Antibody Fv designs against an Actinomycetes cupin

The starting design is an antibody Fv that meets a cupin from Actinomycetes with both chains: the heavy chain lies across strands and their adjoining loops, while the light chain holds a loop near the target's C-terminus. Nothing here is measured; all structures and effects on binding are computed predictions.

Target: MAETSGTGLPRILADTSVLAQTHDAAASGAVFRLTMDPRDLDANVIALPAGGTIEDHVGPDLDVLLHIVSGGGVLSTDGGDVRLSPGKLVWLPRRSRRAFAAGPDGLSYLSVHGRKPGLGLSQRPGP

Starting design: VH: EVQLVESGAEVKKPGASVKVSCKASGYTFTNHAMHWVRQAPGQRLEWMGWILPGNGETKYSQKFQDRVTITRDTSASTAYMELSSLRSEDTAIYYCARFPGLETIPPDYGSDGDLFYWGQGTLVTVSS VL: QSALTQPASVSGSPGQSITISCTGTSSDVRDDFYVSWFQQHPGKAPKLMLYDNSYRASGVSSRFSGSKSGNTASLTISGLQAEDEADYYCSSETSDDKVVFGGGTKLTVL

Modelled complex:
Amino acid sequence: MAETSGTGLPRILADTSVLAQTHDAAASGAVFRLTMDPRDLDANVIALPAGGTIEDHVGPDLDVLLHIVSGGGVLSTDGGDVRLSPGKLVWLPRRSRRAFAAGPDGLSYLSVHGRKPGLGLSQRPGP
Amino acid sequence: EVQLVESGAEVKKPGASVKVSCKASGYTFTNHAMHWVRQAPGQRLEWMGWILPGNGETKYSQKFQDRVTITRDTSASTAYMELSSLRSEDTAIYYCARFPGLETIPPDYGSDGDLFYWGQGTLVTVSS
Amino acid sequence: QSALTQPASVSGSPGQSITISCTGTSSDVRDDFYVSWFQQHPGKAPKLMLYDNSYRASGVSSRFSGSKSGNTASLTISGLQAEDEADYYCSSETSDDKVVFGGGTKLTVL
Repeated sequence: MAETSGTGLPRILADTSVLAQTHDAAASGAVFRLTMDPRDLDANVIALPAGGTIEDHVGPDLDVLLHIVSGGGVLSTDGGDVRLSPGKLVWLPRRSRRAFAAGPDGLSYLSVHGRKPGLGLSQRPGP
Repeated sequence: EVQLVESGAEVKKPGASVKVSCKASGYTFTNHAMHWVRQAPGQRLEWMGWILPGNGETKYSQKFQDRVTITRDTSASTAYMELSSLRSEDTAIYYCARFPGLETIPPDYGSDGDLFYWGQGTLVTVSS
Repeated sequence: QSALTQPASVSGSPGQSITISCTGTSSDVRDDFYVSWFQQHPGKAPKLMLYDNSYRASGVSSRFSGSKSGNTASLTISGLQAEDEADYYCSSETSDDKVVFGGGTKLTVL
């Protein structure tokens, strides 16, 4: 089994239902990050405690897909507020303005996007 | 208003350690990576590492990984960089910073120019 | 080895346009990588000018623009002014989530 390769065997990385239940209730930020190298995707599970926020900002030059895992809250956009609840898929277009506010039960979600290209110091670029 | 305020200048002898602090204010400390960068006199900027304050995860430059430790205290909104086994060539200004385009964290830490700042720098002098 | 190469210096006269390049090495660099540009005056912390190759940071004059073609990112300053005299650095991420800086370019305004 190749432990140092991003081309290792298919495997379970995490159970998001477990992460949503077992993280420190006061913790904020990533409770899971995709970390193997090389990879074409970035994926994170983010937890916000009750009343936690992500400040108003313009997102990166990458489209982002979210899946709401637990809790709830509000996504604020230039088009208005969007209520978040478990099971929802959320589309965040590149460069869109948004903010998040967790509700009384906190908010956790999976985010997925293409990986920003970096300097590929260990192999020739393909695409 | 976002501010990163670093601890005061330090004078150390070779072989000692130094710990520089960086107090963040004006934003949610746990939502953004904190980077450390140094600059020796007349030299280029050198990245040392980052911390994700929400979970404590770190990444270090290979040059410094044997001697640098980056930590944080979320209750104080403060990051720390400790450099051990100091040498005269470690004389430099040490900066903490939030960077755009250096997204090792969830997508809502975008590379928007409104999400970056540098501390004022901490001069560390290593002399015998 | 540094993965980003900048010229050591560039110069221009007030009112002219100048361009500073930042080139990734061909053996280690994807042609689609992203760079940020920083300006540093003597004795001051660096200041972000551009990110994601071409987006201006908040409050940065439209005289500063950026582009990227192949392995080379460029910072262009039009309408050069005396206060633009500074050191300029590019930076980017590596595929294993580290940061690199270019060697820096000293801009002199004659």

Numbering runs sequentially along each chain, not by an antibody scheme. Heavy-chain Asn31 hydrogen-bonds to target Thr53 and Glu55, and heavy-chain Glu57 forms a salt bridge with target Arg33. Light-chain Leu4, Val29 and Phe33 surround target Leu119, whose backbone pairs with those of light-chain Glu93 and Ser95.

1. The replacements are heavy-chain Asn55 to Leu and light-chain Arg30 to Ser, Asp52 to Gln and Tyr55 to Arg. The old residues respectively hydrogen-bond to the target Ala30 backbone, touch Pro117, form a salt bridge with Lys116 and rest against Arg95. Against the target, this form is predicted to perform better than the start, and it becomes the working design. The pose shifts, heavy-chain Leu55 meets target Ala27 and Val31, and light-chain Asp32 gains a backbone hydrogen bond to target Gly118. Leucine plausibly suits that nonpolar patch, though its contribution is not isolated. Light-chain Arg55 sits near the like-charged target Arg95.

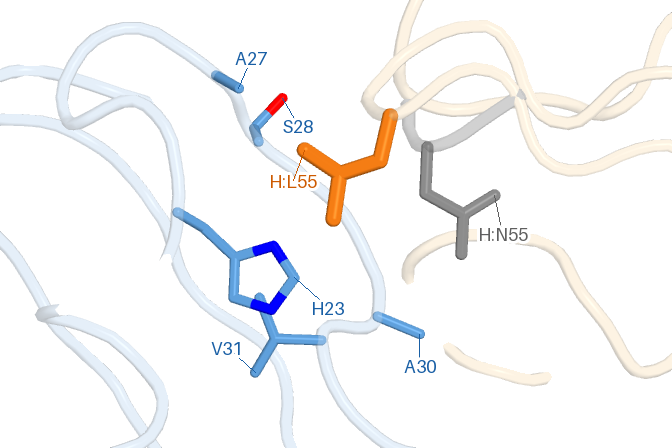
Heavy-chain Asn55 to Leu near target Ala27, Ala30 and Val31, with the old side chain gray, the new one orange and target residues blue. Throughout, dashed lines are the polar contacts of just the one model drawn; some don't hold up in repeat predictions, and the text doesn't count them.

2. Heavy-chain Gly54 to Leu accompanies light-chain Ser92 to Asn. The glycine grazes target Ala27 and Ser28, and the serine grazes target Leu119. The resulting design is modelled as a far looser binder than the working design. The leucine reaches target Ala27 and Gly29, but the pose moves and hydrogen bonds to target Glu55 and Gly118 disappear. Added bulk at either site may displace the Fv.

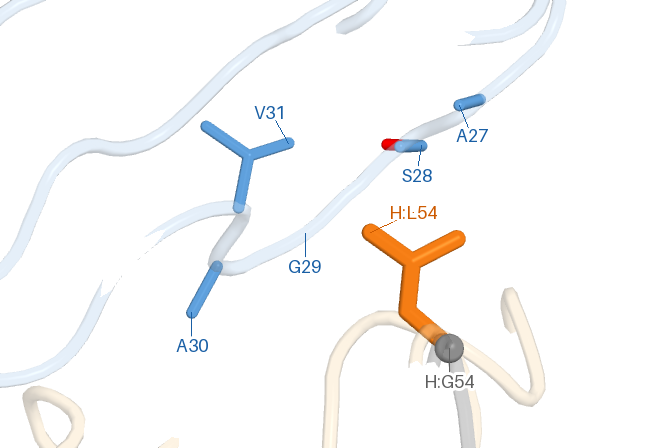
Heavy-chain Gly54 to Leu near target Ala27 and Gly29, with the old binder laid onto the new pose.

3. Logged: light-chain Phe33 to Tyr, at a ring lying against target Gly118 and Leu119. Predicted affinity: greatly worsened. Tyrosine spreads over target Pro117 through Gly120, yet the backbone bond between light-chain Glu93 and target Leu119 is lost, as are heavy-chain Tyr109's contacts with target Glu55 and His57. Accommodating the hydroxyl may disturb the loop pairing.

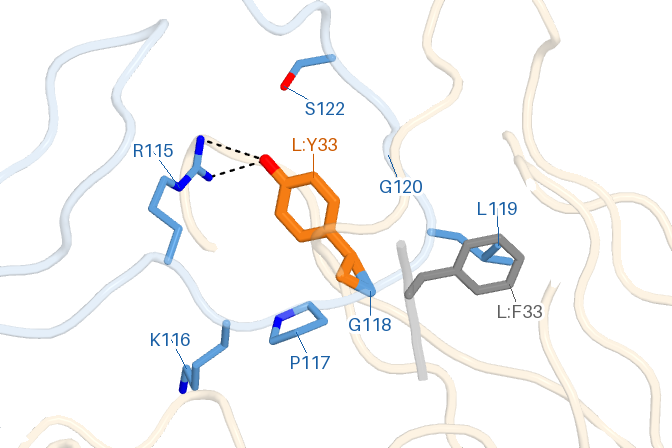
Light-chain Phe33 to Tyr beside target Pro117 through Gly120.

4. Light-chain Asp32 to Ile and Glu93 to Trp replace residues whose backbones bond to target Gly118 and Leu119, respectively. This form is expected to perform far worse than the working design. Neither new residue keeps a stable contact, and light-chain Phe33 loses the same loop. Backbone bonds apparently depend on side chains that let the loops lie together.

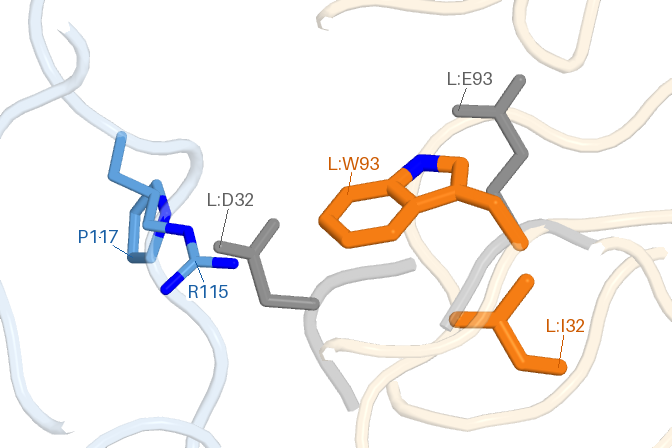
Light-chain Glu93 to Trp and Asp32 to Ile, with target Arg115 and Pro117.

5. Under evaluation is heavy-chain Gly110 to Pro, where glycine shares a backbone hydrogen bond with target Val58. The result is a far looser predicted binder than the working design. No reliable placement emerges. Proline lacks an amide hydrogen and restricts the backbone, either of which could spoil this pairing.

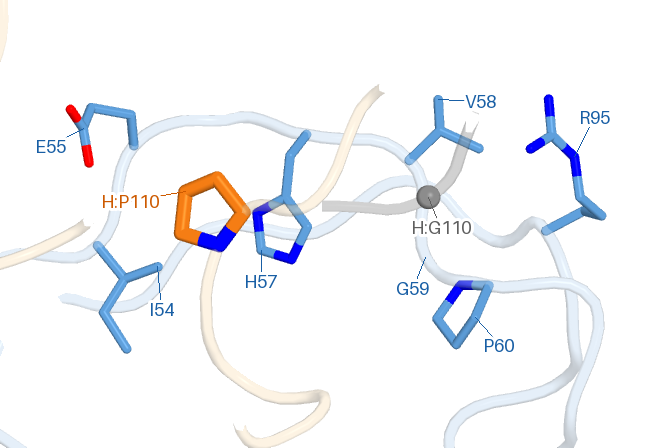
Heavy-chain Gly110 to Pro, overlaid on the earlier pose near target Val58.

6. Logged: heavy-chain Glu57 to Asp and Leu102 to Ser, with light-chain Ser92 to Lys and Asp96 to Asn. The originals respectively pair with target Arg33, lean on Lys116, and brush Leu119 and Leu121. Computed affinity: sharply worsened. Aspartate retains the salt bridge, but the other three make no lasting contact and the pose shifts. Lost packing may contribute, though no single replacement can be blamed.

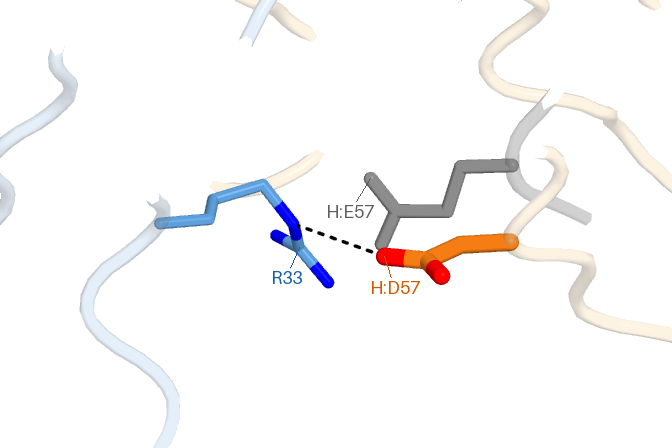
Heavy-chain Glu57 to Asp beside target Arg33.

7. Heavy-chain His32 to Ser comes with light-chain Tyr34 to Trp. The histidine skims target Glu55, and the tyrosine rests on target Pro117. This form is predicted to perform better than the working design, and both replacements carry forward. Serine makes no persistent contact, while tryptophan spans target Asp61, Leu62 and Pro117. Heavy-chain Asp112 also gains a hydrogen bond to the target Val58 backbone. The larger ring probably helps by bridging two target loops, although it is not tested alone.

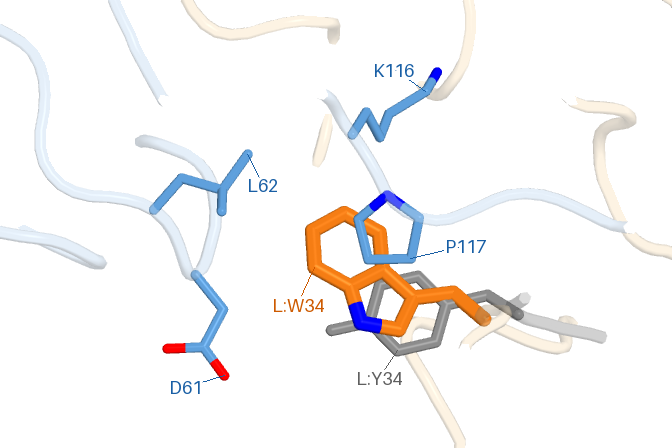
Light-chain Tyr34 to Trp among target Asp61, Leu62, Lys116 and Pro117.

8. This design combines heavy-chain Glu57 to Asp and Asp112 to Glu, altering the partners of target Arg33 and the Val58 backbone. It is modelled as a much looser binder than the working design. The shorter acid hardly reaches target Arg33, and the longer one touches target Val58 without the hydrogen bond. In the shifted pose, heavy-chain Asp108 also loses target His57 and Arg98. Charge is conserved, so side-chain length seems to matter.

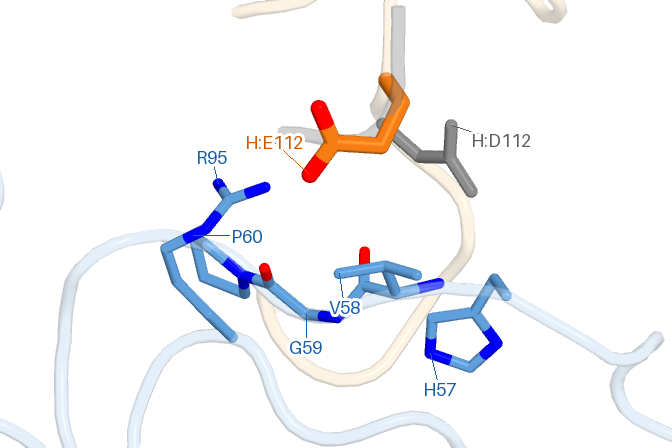
Heavy-chain Asp112 to Glu near target His57 and Val58.

9. Logged: heavy-chain Tyr27 to Arg and Ser111 to Leu, with light-chain Asp32 to Trp and Trp34 to Phe. Beforehand, the tyrosine grazes target Glu55, the serine contacts target Pro60 and Arg95, and the light-chain pair covers target Asp61, Leu62, Pro117 and Gly118. Expected affinity: greatly worsened. The pose moves, leucine and phenylalanine find no stable partners, and the new tryptophan touches target Pro117 without the Gly118 bond. A weaker hold on both loops is a likely cause.

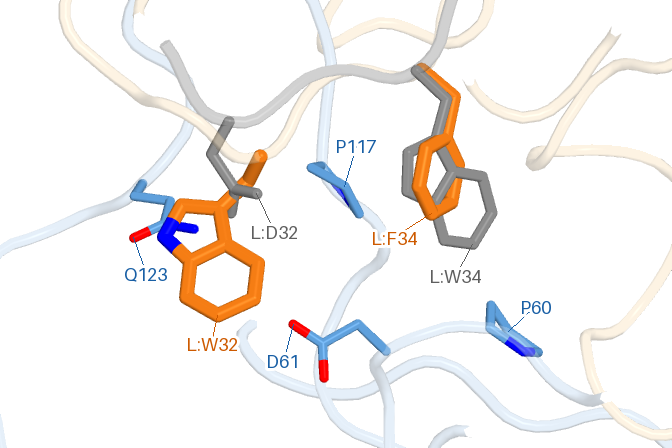
Light-chain Asp32 to Trp and Trp34 to Phe near target Asp61 and Pro117, with the old binder laid onto the new pose.

10. The replacements are heavy-chain Leu55 to Pro and Tyr109 to Phe, plus light-chain Phe33 to Ile and Asp97 to Gly. The old heavy-chain pair touches target Ala30, Val31 and Lys116; the light-chain pair engages target Gly118, Leu119 and Arg33. This form is computed to perform far worse than the working design. Its placement is uncertain, so contacts cannot explain the loss.

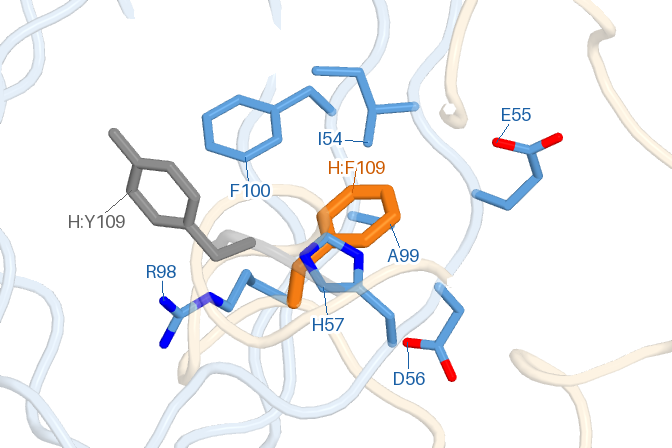
Heavy-chain Tyr109 to Phe, overlaid on the earlier pose near target Glu55, His57 and Arg98.

11. Under evaluation are heavy-chain Tyr109 to Lys and Asp112 to Lys, at residues contacting target Lys116 and the Val58 backbone. The result is a far looser predicted binder than the working design, with no dependable pose. Extra positive charge may be unwelcome on a target surface bearing Arg95, Arg98 and Lys116.

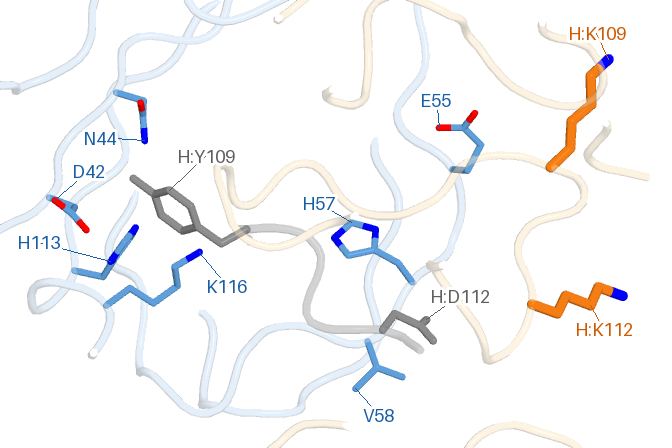
Heavy-chain Tyr109 to Lys and Asp112 to Lys, overlaid on the earlier pose near target Val58 and Lys116.

12. Logged: heavy-chain Leu115 to Pro and light-chain Trp34 to Gly. The leucine only brushes target His57, whereas the tryptophan covers target Asp61, Leu62 and Pro117. Modelled affinity: severely worsened. The complex cannot be placed reliably. Removing the bridging ring, constraining the heavy-chain loop, or both could be responsible.

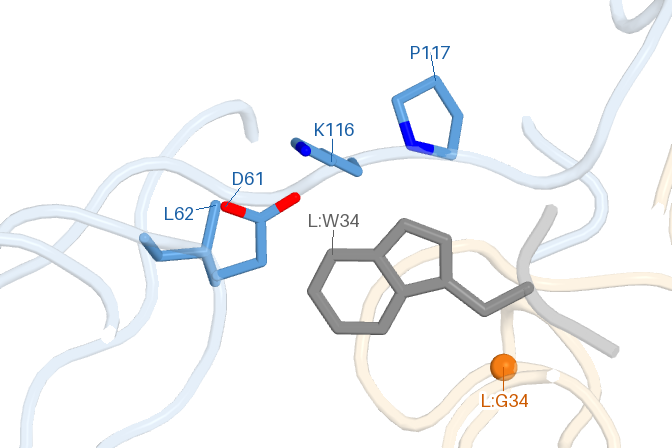
Light-chain Trp34 to Gly, with target Asp61, Leu62 and Pro117.

13. Heavy-chain Thr104 to Asp joins heavy-chain Ser111 to Trp. The threonine lightly contacts target Ala30, Asn44 and Ile46; the serine lies against target Pro60 and bonds through its backbone to target Arg95. This form is expected to perform far worse than the working design. No trustworthy pose results, so crowding by tryptophan remains a guess.

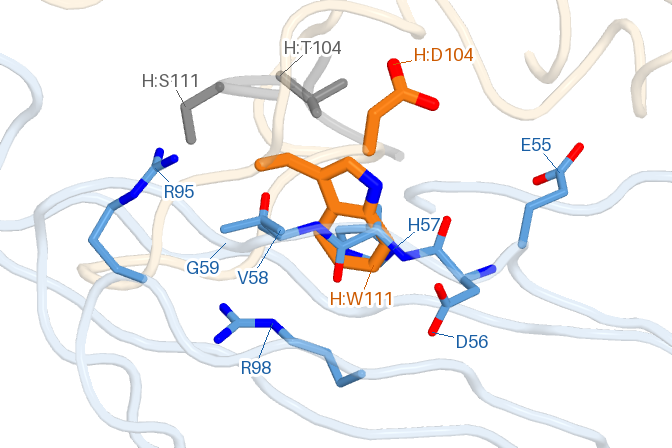
Heavy-chain Ser111 to Trp and Thr104 to Asp, overlaid on the earlier pose near target His57, Gly59 and Arg95.

14. Under evaluation is light-chain Arg55 to Tyr, restoring the starting residue where arginine presses against target Arg95. The result is a tighter predicted binder than the working design, and it is kept. Tyrosine lies against target Arg95 and Asp61 and hydrogen-bonds to the latter, while light-chain Gln52 switches its bond from target Arg95 to the Asp61 backbone. This isolated replacement likely relieves charge repulsion while adding a polar contact.

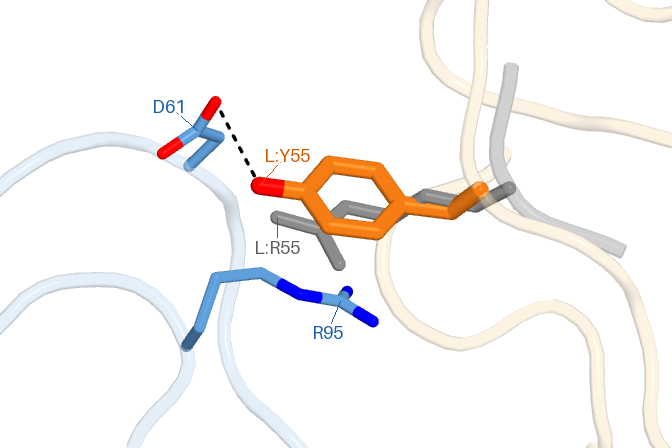
Light-chain Arg55 to Tyr beside target Asp61 and Arg95.

15. Logged: heavy-chain Leu55 to Asn and light-chain Ser30 to Arg, both returns to starting residues. The leucine rests on target Val31, and the serine grazes target Gly120. Predicted affinity: greatly worsened. No convincing pose emerges. At least one of these two residues from design 1 appears important, plausibly the leucine with its nonpolar contact.

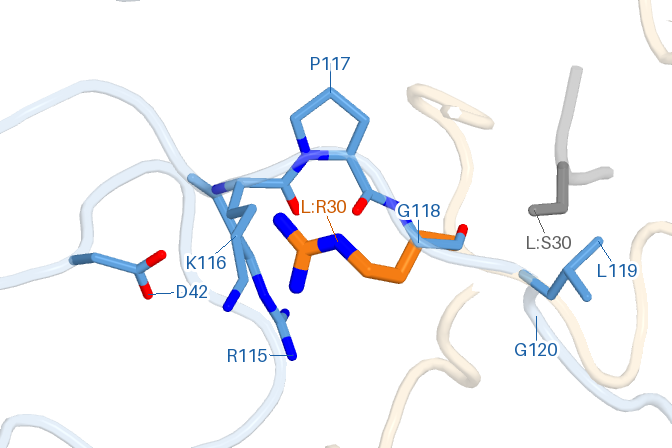
Light-chain Ser30 to Arg, overlaid on the earlier pose near target Pro117 through Gly120.

Design 14 is the best overall, with a confidently modelled interface and predicted binding far better than the start. It carries heavy-chain His32 to Ser and Asn55 to Leu, and light-chain Arg30 to Ser, Tyr34 to Trp and Asp52 to Gln.

Final design: VH: EVQLVESGAEVKKPGASVKVSCKASGYTFTNSAMHWVRQAPGQRLEWMGWILPGLGETKYSQKFQDRVTITRDTSASTAYMELSSLRSEDTAIYYCARFPGLETIPPDYGSDGDLFYWGQGTLVTVSS VL: QSALTQPASVSGSPGQSITISCTGTSSDVSDDFWVSWFQQHPGKAPKLMLYQNSYRASGVSSRFSGSKSGNTASLTISGLQAEDEADYYCSSETSDDKVVFGGGTKLTVL

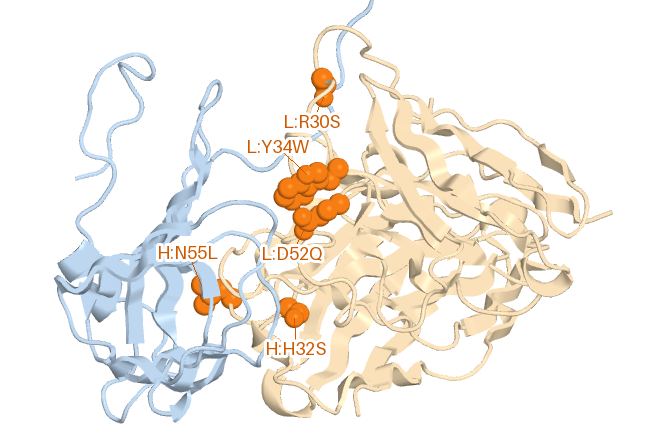
The final complex, with the target pale blue, the binder pale orange and side chains that differ from the start as orange spheres.

The predictions favor a binder that holds two target loops together. Light-chain Asp32, Glu93 and Ser95 pair with the backbone of target Gly118 and Leu119, supported by phenylalanine rather than tyrosine at light-chain 33. A large aromatic at light-chain 34 bridges target Pro117 and Leu62, and tyrosine at light-chain 55 suits target Asp61 and Arg95. On the heavy chain, they favor nonpolar leucine at 55 for target Val31, glutamate at 57 for target Arg33, and compact Gly110, Ser111 and Asp112 along target Val58 through Pro60. They disfavor positive charge beside target Arg95, proline at heavy-chain 110 and, on the less certain evidence of combined replacements, added bulk where backbones meet or lysines in the third heavy-chain loop.